A methionine flanked by glycines marked the binding site on the target, a Cyanovirin-N domain-containing protein from Pyricularia. Its loop led into a strand bearing hydrophobic side chains, with several acidic residues nearby.

Target sequence: MQFKTIVVSLGLFALHASATRYCQVELHADGGMGWIKLQDAILVRPGRAGKFLTDEYTVNLRTDSACNIKGKTLEGRFDYEDWKLTSIMVDV

Starting minibinder, 93 residues: NSSNEVEVTREGDDFTLTLIVSIDEPIRILVDGEEVPGEYSREIEEKDREYFEKLRELLRQGRVEEVRRPIRKYLKVLRIWIREYLRALRELQ

All structures and binding outcomes here came from computation, and none was measured. Each candidate was built on and compared with the best design so far, called the reference.

The first candidate, Y51E, changed a tyrosine in binder helix 2 that lay against target Gly31, Met33, Gly34 and Ile36 and hydrogen-bonded to the Gly31 backbone. It underperformed the starting design in silico, and its placement on the target was uncertain. Glycines leave backbone exposed for a flat ring to cover, which a charged glutamate probably did poorly.

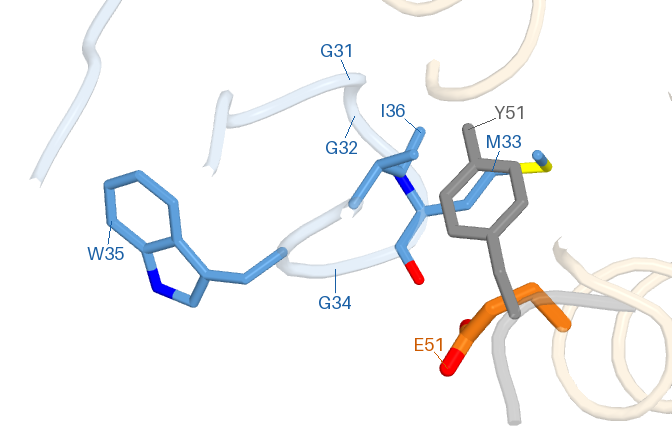
Y51E beside target Gly31, Met33 and Ile36, with the old side chain gray, the new one orange and target residues blue. Dashes in these pictures mark polar contacts in a single prediction; the text counts only contacts that most of the models share.

L92R altered the end of binder helix 3, where the leucine had no lasting contact with the target. The swap was predicted to be tolerated, without gain, and was not kept. The arginine also stayed off the interface, although binder Leu55 now touched target Met33.

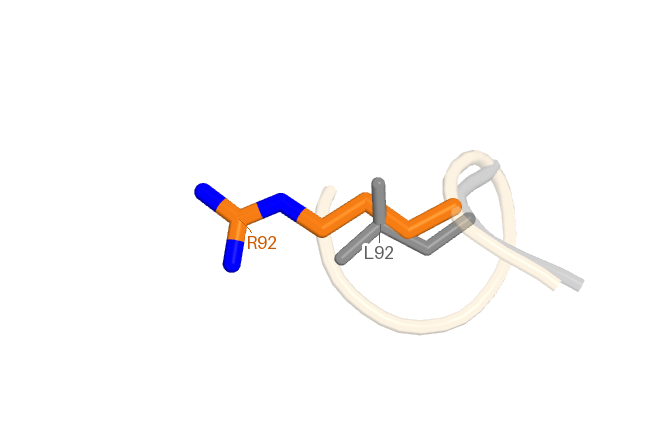
L92R, with the old binder laid onto the new pose and no target residue near enough to draw.

Y51L put a branched aliphatic side chain in place of the ring covering the target's glycine loop and Ile36. The calculation disfavored it. No reliable binding arrangement emerged, suggesting that hydrophobicity alone could not replace the tyrosine's shape and hydroxyl.

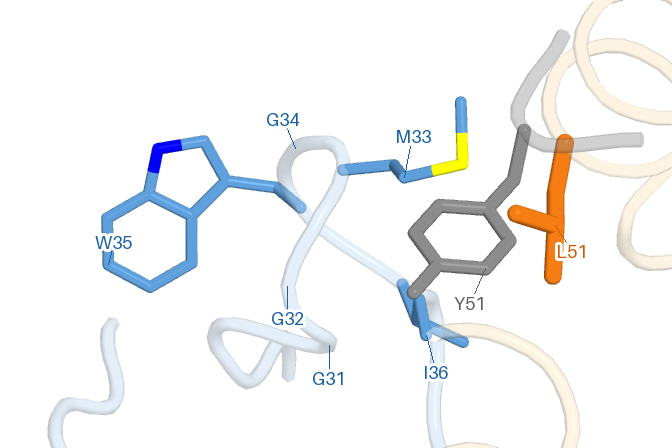
Y51L next to target Gly31, Met33, Gly34 and Ile36.

K76R exchanged a helix 3 lysine that touched target Asp79 and Tyr80, forming both a salt bridge and a backbone hydrogen bond with Asp79. It scored about level with the reference and was set aside. Arginine preserved the charge, but the model was too uncertain to show whether it preserved the contacts.

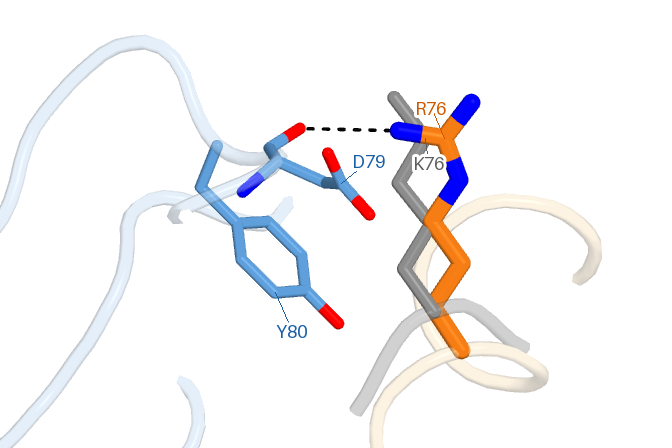
K76R near target Asp79 and Tyr80.

Y51K placed a flexible, positive side chain where the binder's tyrosine had met target Gly31 through Ile36. This was a poorer predicted binder, again with no dependable placement. Since both charges and a plain hydrophobe had fallen short, the likely common cause was loss of the ring and its hydrogen bond.

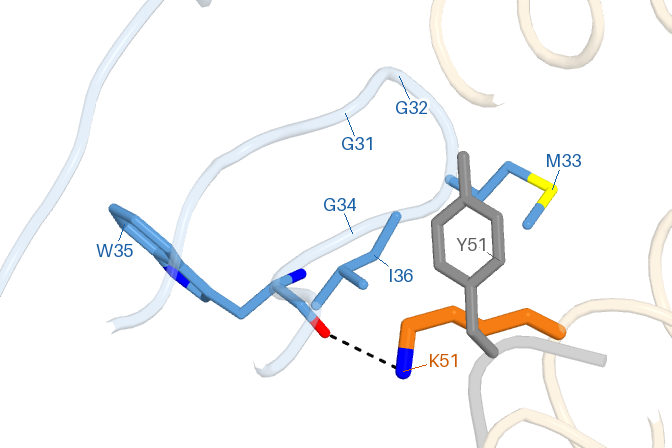
Y51K alongside the target stretch from Gly31 to Ile36.

Y74F removed the hydroxyl from a helix 3 tyrosine resting on target Ile36. The candidate outperformed the reference in silico by a wide margin and replaced it. Phe74 still met Ile36, while binder Trp81 gained a hydrogen bond to the target Leu38 backbone and left Gln39, and binder Val77 came off Ile36. The hydroxyl, which had no evident partner, may have been costly to bury, and its removal may have let the helix settle differently.

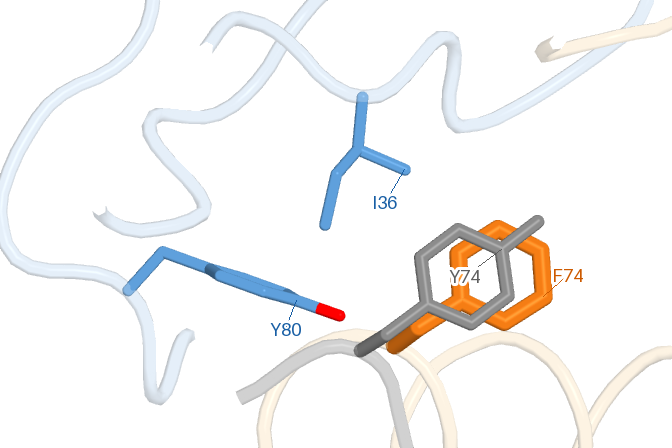
Y74F with target Ile36 and Tyr80.

W81M replaced the helix 3 tryptophan that leaned on target Leu38 and hydrogen-bonded to its backbone. It scored below the new reference in the calculation. Methionine kept no consistent hold on the target, probably because it lacked both the indole's broad face and its NH donor.

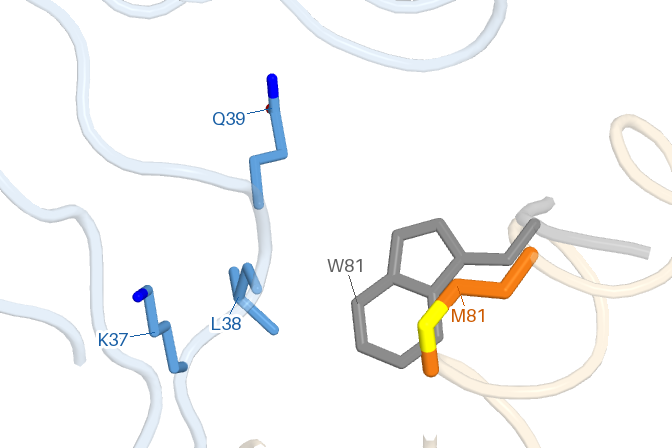
W81M by target Lys37, Leu38 and Gln39.

F74M traded the binder's ring on target Ile36 for a flexible, nonpolar chain. The swap was predicted to be damaging. Met74 still reached Ile36, so the contacts alone did not explain the loss; a rigid ring may simply have filled the space better.

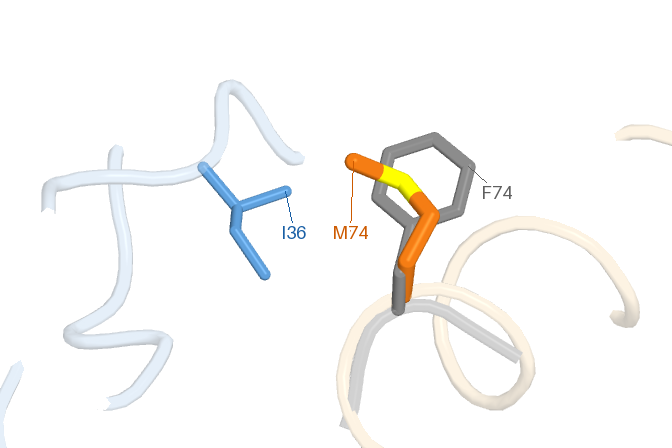
F74M against target Ile36.

K73L changed a helix 3 lysine that touched target Gly31 and hydrogen-bonded through its own backbone to target Tyr80. The calculation strongly disfavored it. Leucine retained the Gly31 contact, but the bond to Tyr80 disappeared, as did the one from binder Trp81 to target Leu38. Trp81 now touched target Gln39 and Asp40, and binder Arg79 paired with target Glu56. Because leucine offers the same backbone groups, the lost bonds suggested a slight displacement of the helix, and losing a positive charge near target Asp30 may also have mattered.

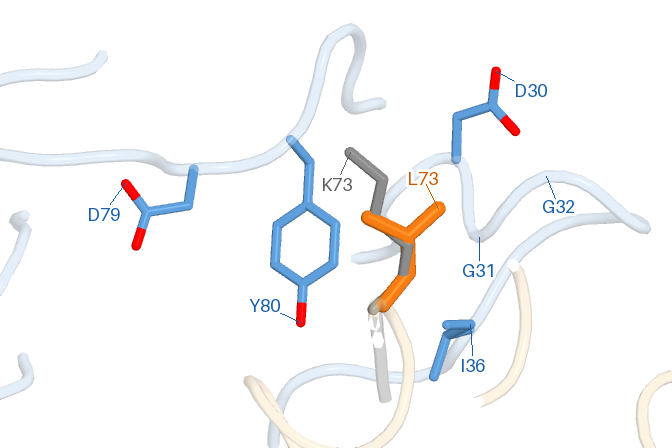
K73L among target Asp30, Gly31, Asp79 and Tyr80.

R69E reversed a charge in helix 3, at a position with no persistent target contact. Predicted binding was essentially unchanged, and the reference stood. The glutamate found no partner either, consistent with a position outside the interface.

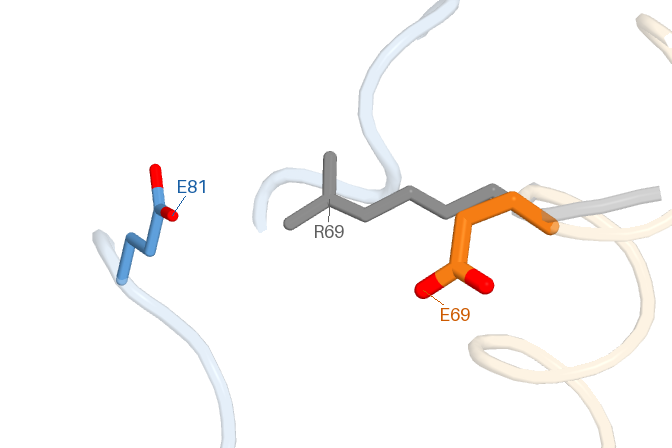
R69E in the vicinity of target Glu81.

Y51P substituted proline for the binder tyrosine spanning target Gly31, Met33, Gly34 and Ile36. It was a far poorer predicted binder, and the model could not place it with confidence. Besides removing the ring contacts, proline probably disturbed helix 2, since it has no backbone NH to donate.

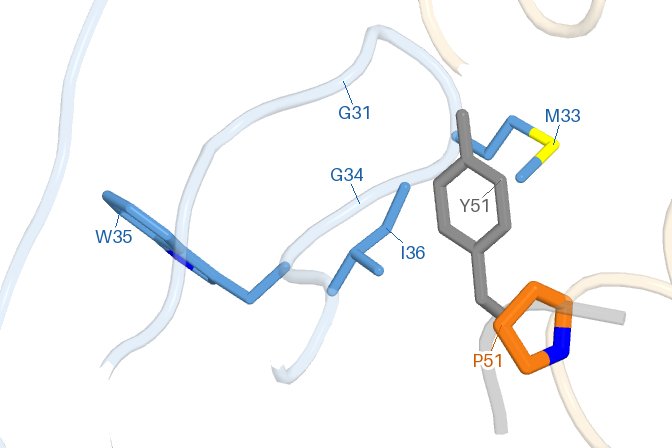
Y51P facing target Gly31, Met33, Gly34 and Ile36.

K54M removed the charge from a helix 2 lysine lying against target Met33. The calculation was indifferent, and the swap was dropped. Met54 made the same contact, implying that the lysine's carbon chain had been doing the work.

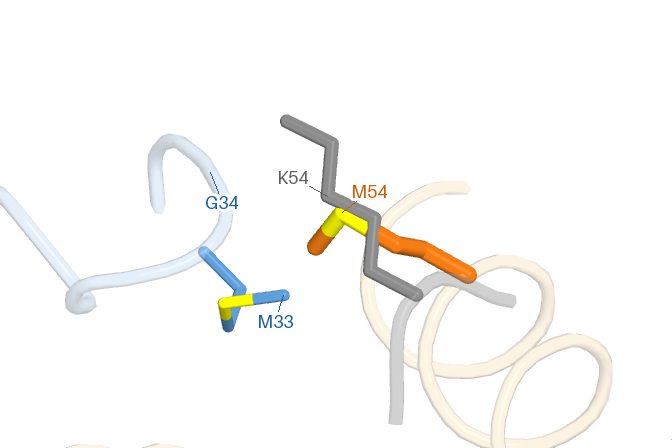
K54M beside target Met33 and Gly34.

K47R changed a helix 1 lysine that touched target Lys37 and formed a salt bridge with target Asp40. It was predicted to be advantageous and joined Y74F in the reference. Arginine kept both interactions and added contact with target Gln39, plausibly through its longer reach and broad guanidinium group.

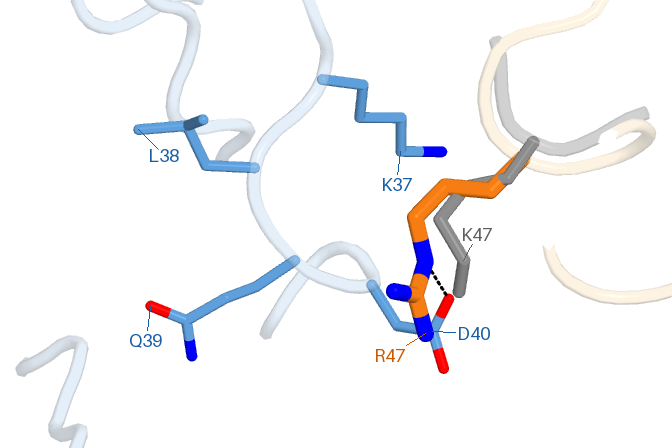
K47R with target Lys37, Gln39 and Asp40.

D48N neutralized a binder loop aspartate that sat against target Ile36 and Lys37 and hydrogen-bonded to the Lys37 backbone. The candidate underperformed in silico. Asparagine only grazed Ile36, and the binder shifted: its Arg47 lost target Lys37 and Asp40, and its Tyr51 lost Gly34. New contacts, from binder Pro70 to Gly32, Lys73 to Asp30 and Trp81 to Ile36, did not compensate. The carboxylate, a stronger hydrogen-bond acceptor than the amide, had probably anchored this loop to the target strand.

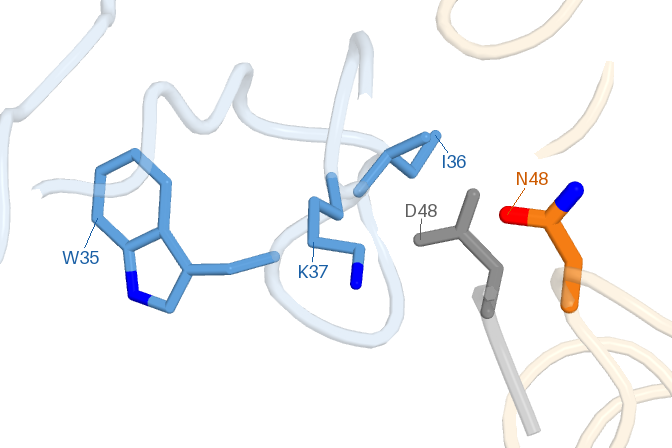
D48N near target Trp35, Ile36 and Lys37.

G12D added an acidic side chain in binder strand 1, where the glycine had no regular contact with the target. The calculation favored it, and it was carried into the reference. Asp12 remained away from the interface, but binder Arg79 gained salt bridges to target Glu56 and Asp79. Any effect was presumably indirect, and the contacts did not reveal how it arose.

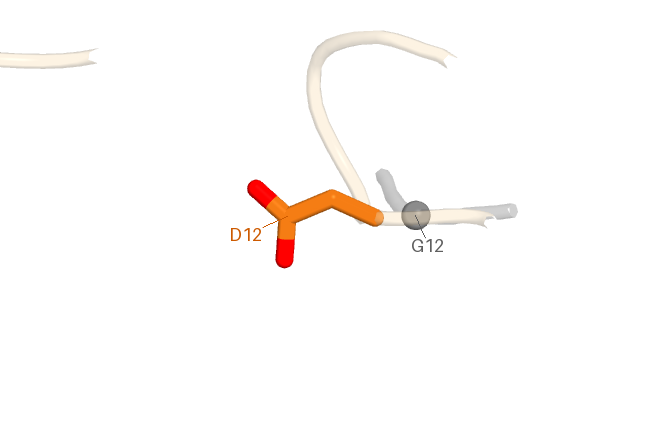
G12D, with no target residue close enough to be shown.

D48N was then tried on this updated reference, again replacing the aspartate that held target Ile36 and the Lys37 backbone. This time it scored far below the reference in the calculation. Asparagine once more just brushed Ile36, and binder Arg47 lost target Lys37, Gln39 and Asp40. Binder Lys73 paired with target Asp30, and binder Val77 and Trp81 met Ile36. The repeated loss supported the inference that Asp48 positioned its neighbor Arg47.

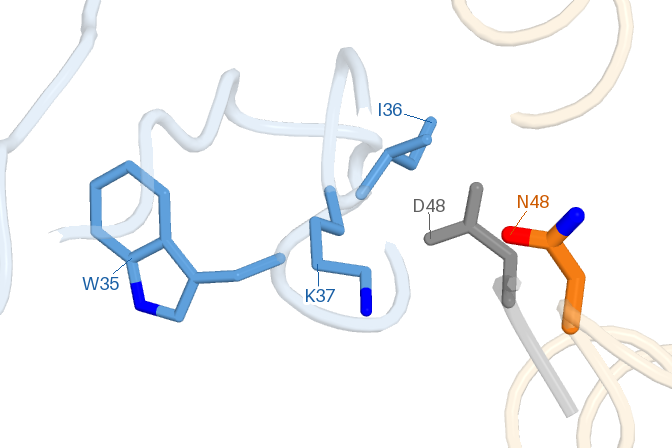
D48N on the updated reference, beside target Trp35, Ile36 and Lys37.

The best design overall was G12D/K47R/Y74F, which far outperformed the start in silico and had a confidently modelled interface.

Final sequence: NSSNEVEVTREDDDFTLTLIVSIDEPIRILVDGEEVPGEYSREIEERDREYFEKLRELLRQGRVEEVRRPIRKFLKVLRIWIREYLRALRELQ

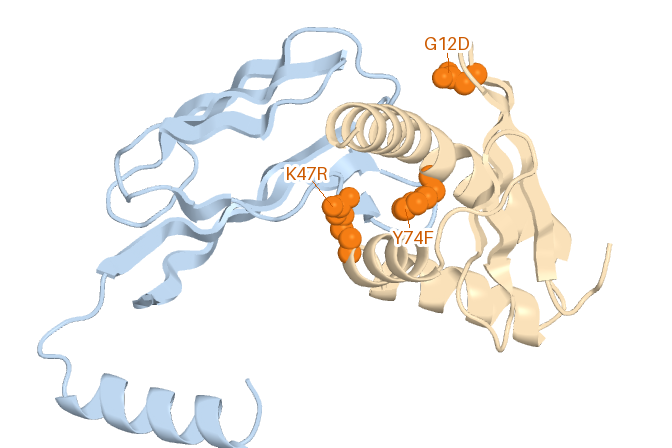
The final complex, with the target pale blue, the binder pale orange and side chains differing from the start as orange spheres.

For this target, the predictions favored aromatic binder side chains over the loop and strand: Tyr51 across the glycines and Met33, Phe74 on Ile36, and Trp81 on Leu38 with a hydrogen bond to its backbone. Target Met33 was further surrounded by binder Lys54, Leu55, Leu58 and Pro70, with lysine or methionine serving equally at 54.

Among the binder's polar positions, the predictions favored aspartate at 48 for the target Lys37 backbone, arginine at 47 for Asp40, and lysine over leucine at 73. Binder Arg79, Arg83 and Arg87 met the acidic patch of target Asp55, Glu56 and Asp79, although their contributions were not tested individually. Asp12 helped the prediction from outside the interface, while the swaps at 69 and 92 made little difference. The changes to avoid were nonaromatic residues at 51, especially proline, methionine at 74 or 81, a hydroxyl on the ring at 74, leucine at 73 and asparagine at 48.